The target was a YfcE family phosphodiesterase from Beduini massiliensis.

Target sequence: MKIIIMSDSHLKNETVMAIIAHYPDADCYIHCGDVGKPMDQAGIPNFYIVKGNNDYSDFPKELLLTIDHKQFFITHGDPYQVDLGLNELYHTAQQKQADYVLYGHTHHPNQQVINSITFINPGSVAFPRGGQIFVPCYCVLEDDTCHFFHAKTFENIDHLFEPKKRVSLFKRLFGK

Starting nanobody binder, numbered sequentially along the chain: EVQLVESGGGLVQAGGSLRLSCVASGITISGRAMAWYRQPPGNERDWVATIARDRTRYADSVKGRFTVSRDNAKNTLYLQMNSLEPEDTATYYCWDSRDEIWGQGTLVTVSS

Backbone model:
């Protein structure tokens, strides 16, 4: 199972299409909302878009998909106040018996597990916001593992999620 | 300065063929995602085709008729357009993902 997860592209349809073209063998492509204008989904099988708070197109408000025998709950997240935390989204995800929750809105890439439910925010392919990661990004969920990539270069950026380590003075002075 | 310059447009009869070129300067196109878009008269830009690494994708309206390719040695992106139809009439633009730069466009007119 290989799923390309994007969000918050805010008029940058070209970037979304470039990411999709980079992964022609993905099982599906998911956009968690805030496209900001119409998006042509024709000719791209299994390309799903949910409606964000800045969308006026007729995207569905949320989706519940079964992919590789797992339940995916997909929402932009704004109806569940994800700016304030995941409590409301978590309760809804439990009611839907979701294995995965894919959301956006915050422009803040994140992955966490709450009571066996995996929550993934791919960040923004266009306009990163404050927090831990300040790059335009998306993620690839493959074999139950989510990896983050730079939206413009397609390079893996998982290293940006690691805590920064100070190089010891000994290493700087003596090369060990 | 980074520039994308399209050429190869013109007037062609329905059923005919054209090959568009997009020559890049100030950047190396190898390894970038690049795309062709078109803007019919009085309409918004529509996606035509994208090439990323060795992978290509096409809009349904052009599948089987258009082929996107590139020549890294010439730093040039191509669009081969076959079996042209009047609804293919548009200004065609190339686009670069990394710098988000557009060319100036080349006009294609398909007469019936």
């Amino acid at each position: 199972m290989k799923i390309i997860i994007m969000s918050d592209s805010h008029l940058k349809n070209e970037t979304v299409m470039a990411i999709i073209a980079h992964y022609p063998d993905a099982d599906c492509y998911i956009h968690c909302g805030d496209v900001g204008k119409p998006m042509d989904q024709a000719g791209i099988p299994n390309f799903y878009i949910v409606k964000g708070n800045n969308d006026y197109s007729d995207f569905p408000k949320e989706l519940l998909l079964t992919i590789d025998h797992k339940q995916f709950f997909i929402t932009h997240g704004d109806p569940y106040q994800v700016d304030l935390g995941l409590n409301e989204l978590y309760h809804t995800a439990q009611q839907k018996q979701a294995d995965y929750v894919l959301y956006g809105h915050t422009h803040h890439p994140n992955q966490q597990v709450i009571n066996s439910i995996t929550f993934i925010n791919p960040g923004s392919v266009a306009f990163p916001r404050g927090g831990q990661i300040f790059v335009p990004c998306y993620c690839v969920l493959e074999d139950d593992t989510c990896h983050f990539f730079h939206a413009k270069t397609f390079e893996n950026i998982d290293h940006l999620f690691e805590p920064k380590k100070r190089v010891s003075l000994f290493k700087r002075l003596f090369g060990k | 300065e980074v520039q994308l310059v399209e050429s190869g447009g013109g007037l062609v009869q329905a059923g005919g063929s054209l090959r568009l070129s997009c020559v890049a300067s100030g950047i190396t196109i190898s390894g970038r995602a690049m795309a062709w878009y078109r803007q019919p008269p009085g309409n918004e830009r529509d996606w035509v085709a994208t090439i990323a690494r060795d992978r290509t994708r096409y809009a349904d309206s052009v599948k089987g008729r258009f082929t996107v390719s590139r020549d890294n040695a010439k730093n040039t992106l191509y669009l081969q357009m076959n079996s042209l139809e009047p609804e293919d009439t548009a200004t065609y633009y190339c686009w670069d993902s990394r710098d988000e730069i557009w060319g100036q466009g080349t006009l294609v007119t398909v007469s019936s």

All structures and binding outcomes described here were computed rather than measured.

The first variant changed the binder from A to R at position 33, A to L at position 52 and E to K at position 100, and computed binding fell sharply. In the starting design, binder A33 (CDR1) had rested on target F154, A52 (CDR2) on target A21 and H22, and E100 (CDR3) had formed salt bridges with target K12 and K152. The variant had no reliable pose, perhaps owing to added bulk or charge reversal.

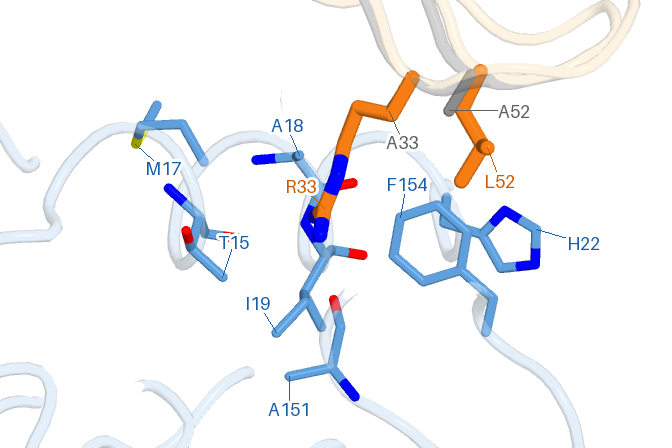
A to R at position 33 and A to L at position 52, with old side chains gray, new ones orange and target residues, including A18, H22 and F154, blue. The close-ups each come from a single predicted structure, whose polar contacts are dashed; only those that persist from model to model count as bonds in the text.

Substituting A to V at position 52, Y to F at position 58 and E to R at position 100 was predicted to destabilize the starting complex greatly. No convincing pose emerged. Binder Y58 had made no steady contact, so suspicion fell on the other changes, especially a positive charge facing the target lysines.

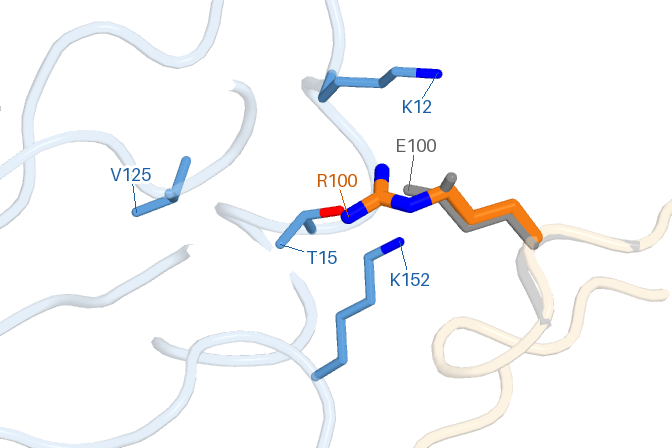
E to R at position 100, with target K12, T15 and K152.

With R to N at position 55, computed binding rose sharply. In CDR2, the arginine had lain against target P24. Asparagine kept that contact and added a hydrogen bond to the backbone of target A21, suggesting that a short amide fitted better. Binder R53 and E100 also gained hydrogen bonds to target H22 and T15, respectively. This variant became the current lead.

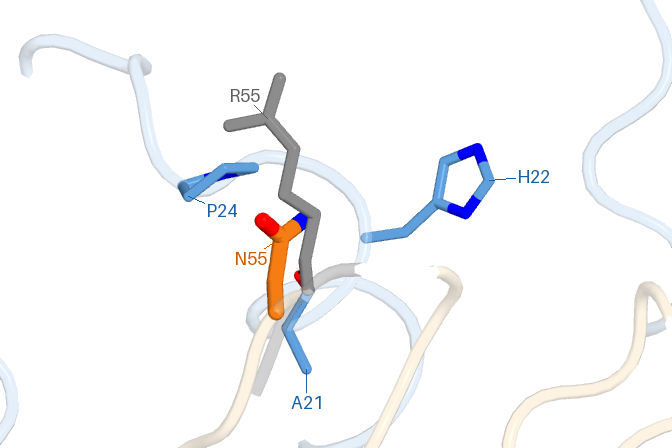
R to N at position 55, with target A21, H22 and P24.

For A to G at position 52, R to V at position 53 and R to T at position 57, the predicted effect was strongly negative. These CDR2 residues had covered target A21 and H22, with hydrogen bonds to target H22 and Y29. The variant could not be placed confidently, possibly because the smaller side chains gave up too much surface.

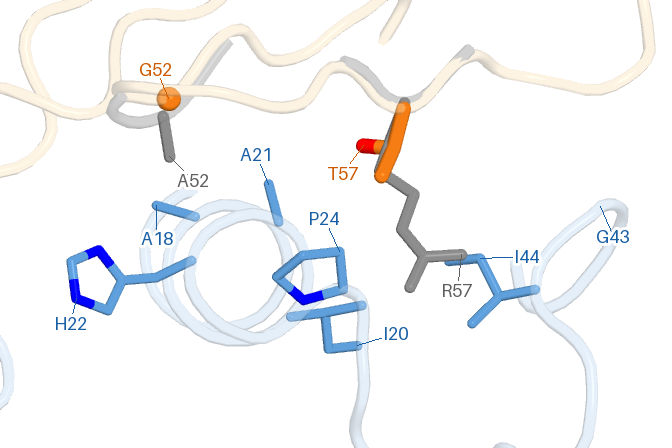
R to T at position 57 and A to G at position 52, with target I20, A21 and H22.

Combining R to Y at position 53, A to V at position 59 and E to Y at position 100 sent computed binding far down. Binder R53 had bonded to target H22, while binder A59 had only grazed target D40. No dependable pose remained, plausibly because tyrosine could not replace the salt bridges of binder E100.

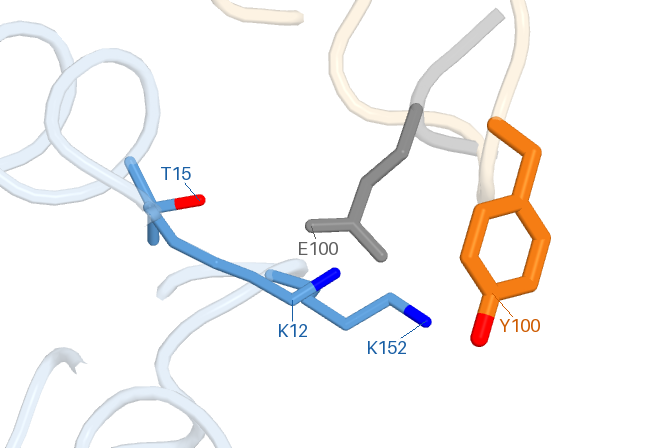
E to Y at position 100, with target K12, T15 and K152.

The substitution S to L at position 97 left computed binding about level. In CDR3, serine had skimmed target A18, K152 and F154, whereas leucine settled against target T15, K152 and F154. Binder R53 and N55 lost their hydrogen bonds to the target, which may have offset the fuller packing. The current lead was kept.

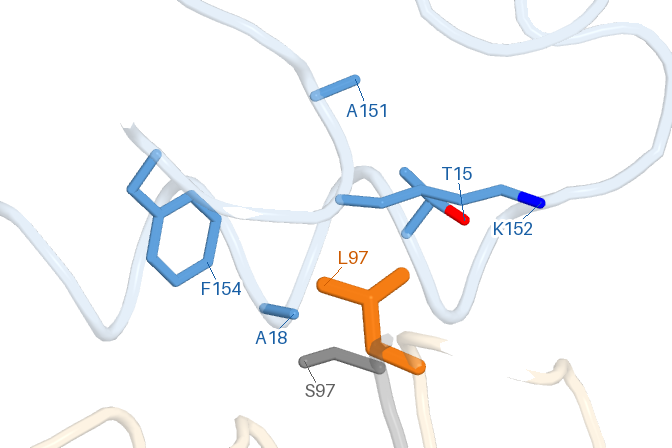
S to L at position 97, with target T15, K152 and F154.

Together, S to L at position 97, R to V at position 98 and E to D at position 100 were predicted to destabilize the complex severely. The pose became uncertain. Since the leucine alone had been tolerated, likelier causes were disturbing binder R98, which had leaned on target T153, or shortening the acid that reached the target lysines.

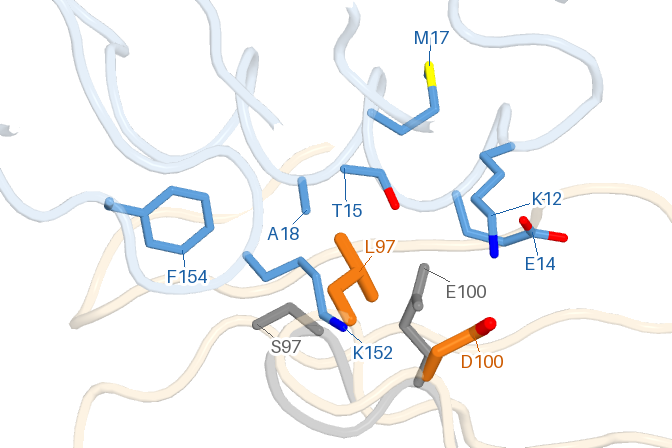
E to D at position 100 and S to L at position 97, with target K12, K152 and F154.

Changing T to I at position 50 had a negative predicted effect. This CDR2 residue kept its contact with target A21 and added target M17, while binder R53 and N55 lost their hydrogen bonds. The same losses had accompanied a neutral result with binder L97, so they did not fully explain the decline. Isoleucine may have been too bulky against the target helix.

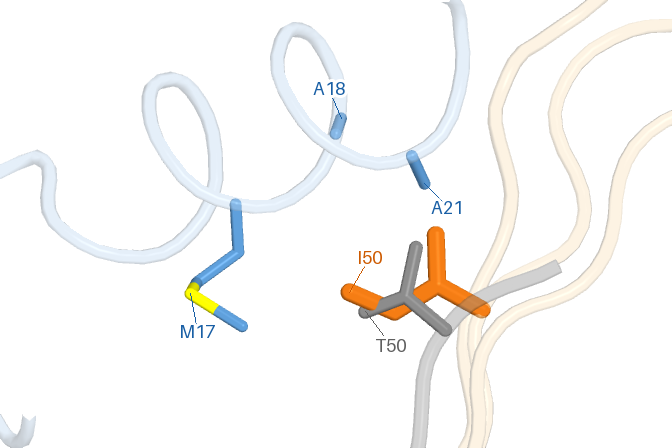
T to I at position 50, with target M17, A18 and A21.

When A to N at position 52, R to Q at position 53 and R to Y at position 57 were introduced, computed binding dropped steeply. The original side chains had engaged target A21, H22 and Y29. With no trustworthy pose for their replacements, the loss could not be traced to any one substitution.

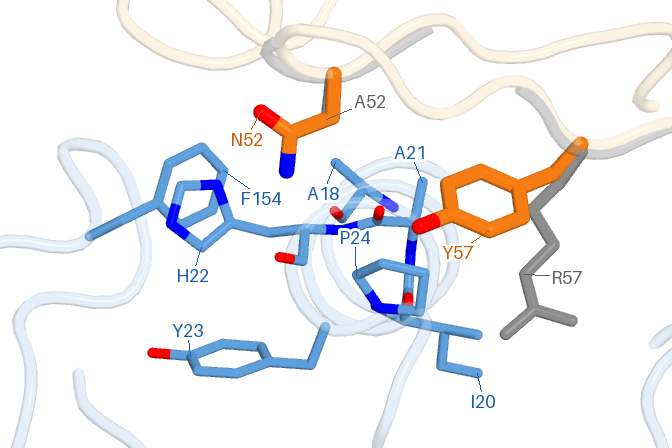
R to Y at position 57 and A to N at position 52, with target I20, A21 and H22.

On its own, E to R at position 100 was predicted to destabilize the complex greatly. Glutamate had paired with target K12 and K152 and hydrogen-bonded to target T15, whereas arginine yielded no credible pose. Attraction had probably turned into repulsion, which could also account for the earlier variants with a positive residue here.

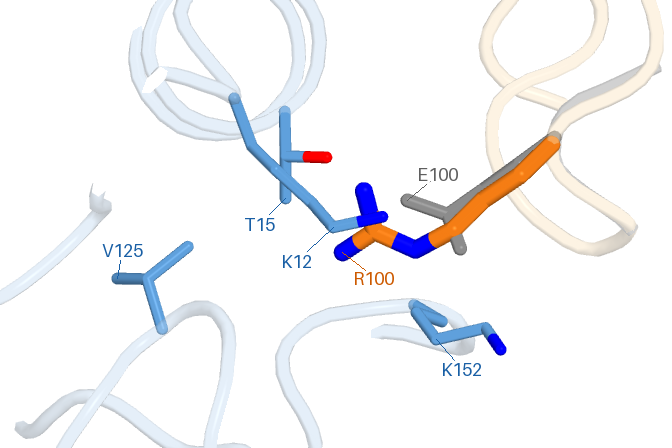
E to R at position 100, with target K12, V125 and K152.

A variant carrying S to E at position 30, N to R at position 55 and S to F at position 97 showed far lower computed binding. Its placement was unresolved. Binder S30 had made no steady contact, but restoring binder R55 undid an earlier gain, and phenylalanine may have crowded target K152 and F154.

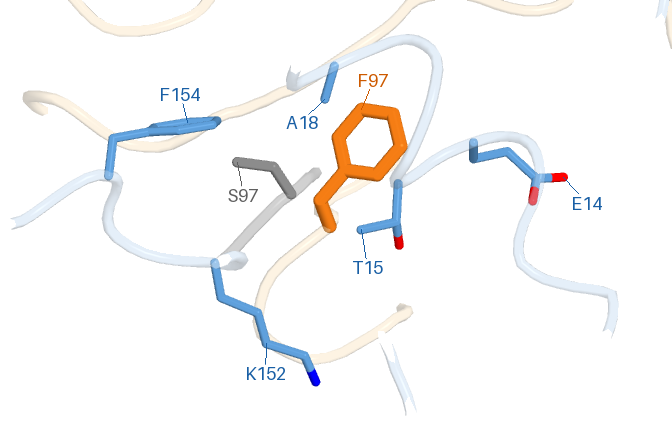
S to F at position 97, with target T15, K152 and F154.

The predicted effect of S to R at position 97 was strongly negative. Serine had sat lightly beside target A18, K152 and F154, and arginine gave no reliable pose. Because leucine had fitted, the likely problem was extra length or a positive charge near target K152.

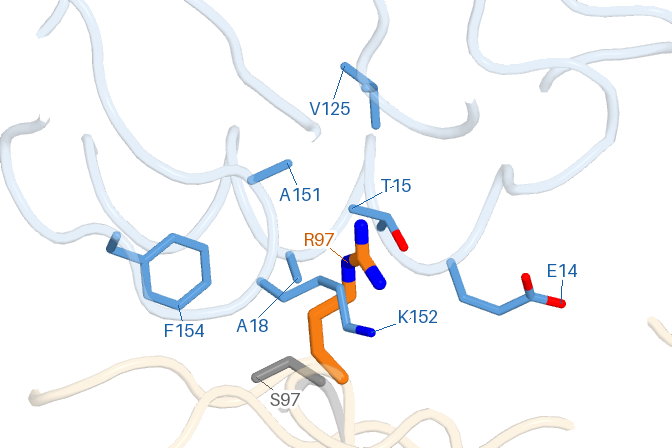
S to R at position 97, with target A18, K152 and F154.

The substitution R to L at position 57 was predicted to stabilize the complex. Arginine had touched target A21 and hydrogen-bonded to target Y29, while leucine lay against target I20 and A21. A hydrophobic side chain apparently suited this nonpolar stretch of helix, even though binder N55 lost its bond to the target backbone. This variant became the current lead, carrying N55 and L57.

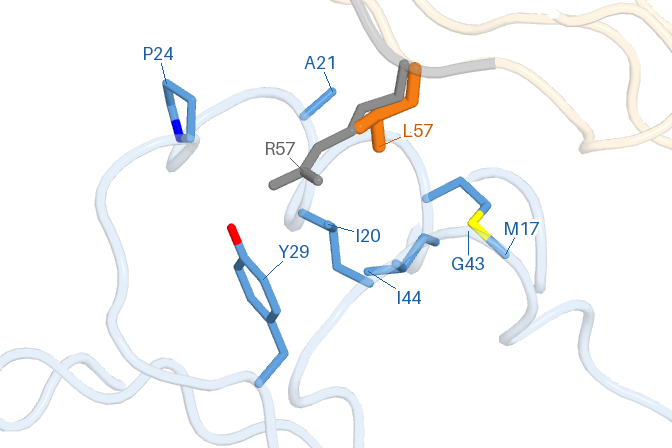
R to L at position 57, with target I20, A21 and Y29.

With T to V at position 50, R to H at position 53 and S to G at position 97, the predicted effect was roughly neutral. Valine kept target A21 but lost target A18, histidine let go of target H22, and glycine only brushed target K152. New hydrogen bonds from binder framework residues W47 and D60, to target D40 and the G43 backbone respectively, may have compensated. The current lead stayed.

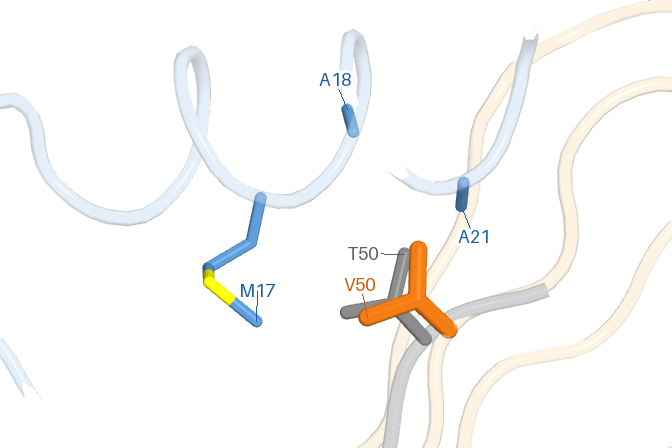
T to V at position 50, with target M17, A18 and A21.

After E to D at position 100, computed binding went down. Aspartate retained the salt bridge with target K12 but lost that with target K152 and sat near the like charge of target E14. Binder R53 also lost its hydrogen bond to target H22. Glutamate's reach therefore seemed to matter along with its charge.

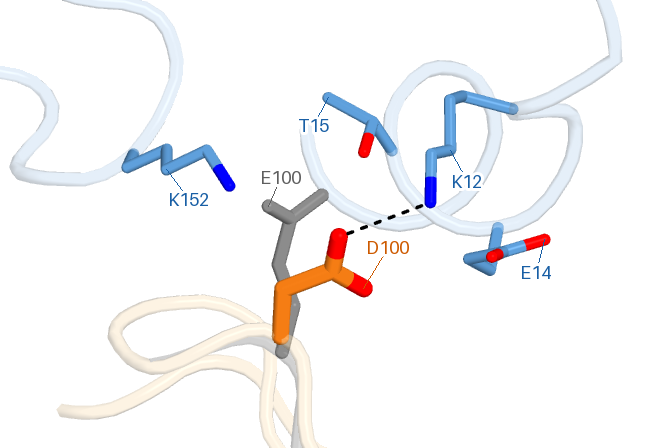
E to D at position 100, with target K12, E14 and K152.

Substituting D to Y at position 99 was predicted to destabilize the complex severely. No confident placement was found, yet this CDR3 aspartate had made no steady contact with the target. The contacts did not explain the result.

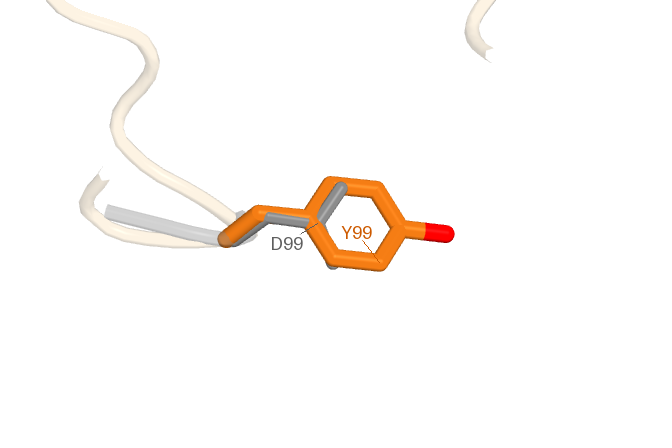
D to Y at position 99, with no target residue close enough to be drawn.

For L to E at position 57, the predicted effect was strongly negative. Leucine had covered target I20 and A21, and glutamate gave no dependable pose, probably because a carboxylate matched that nonpolar patch poorly.

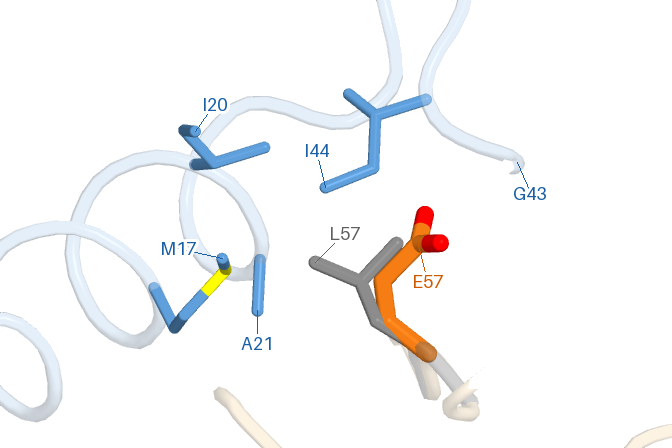
L to E at position 57, with target I20, A21 and I44.

The combination of A to S at position 52, S to L at position 97 and D to Y at position 99 raised computed binding. Binder S52 kept alanine's packing against target A21 and H22 and added a hydrogen bond to the latter. Binder L97 lay more fully against target K152 and F154 and reached target T15, while binder Y99 made no lasting contact. Binder N55 regained its hydrogen bond as R53 lost its own. The new serine was a plausible contributor but was never tested alone, and why the tyrosine was now tolerated remained unclear. This variant, with all three substitutions, became the current lead.

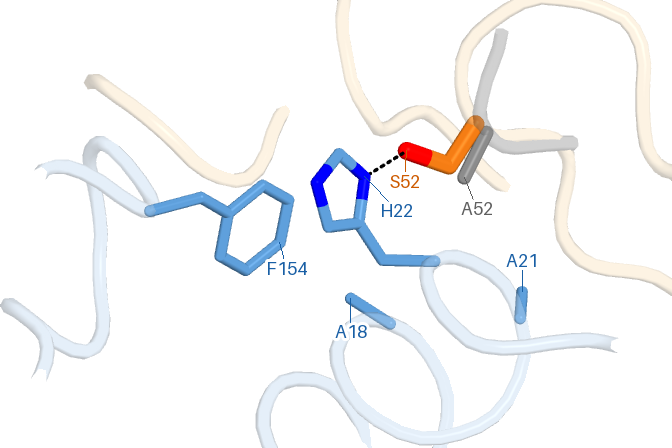
A to S at position 52, with target A18, A21 and H22.

The best design overall carried S52, N55, L57, L97 and Y99, with a confidently modelled interface and computed binding far above the start.

Final sequence: EVQLVESGGGLVQAGGSLRLSCVASGITISGRAMAWYRQPPGNERDWVATISRDNTLYADSVKGRFTVSRDNAKNTLYLQMNSLEPEDTATYYCWDLRYEIWGQGTLVTVSS

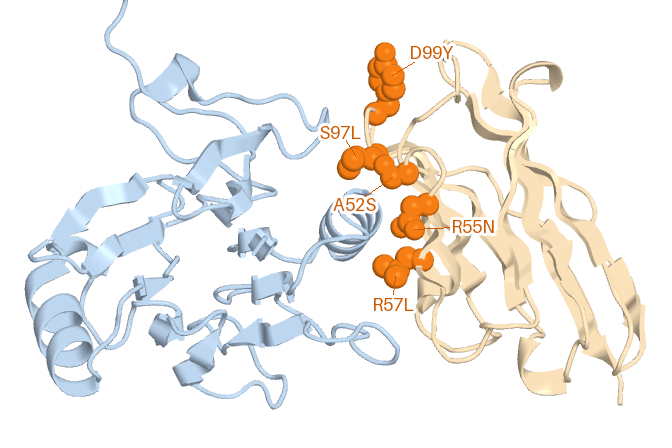
The whole final complex, with the target pale blue, the binder pale orange and side chains that differ from the start as orange spheres.

The predictions favored glutamate at binder position 100, long enough to bridge target K12 and K152. Along the target helix, they favored a compact CDR2: a small residue at 52 beside target H22, asparagine at 55 near the target A21 backbone and P24, and leucine at 57 against target I20, A21 and I44. Leucine at binder position 97 was accommodated beside target F154. Binder Y37, W47, W95 and W102 supplied aromatic packing around target E14, M17 and A18, but were never varied. The predictions disfavored a positive charge or shorter acid at binder position 100, arginine at 97, glutamate at 57 and isoleucine at 50, and accepted tyrosine at 99 only alongside S52 and L97.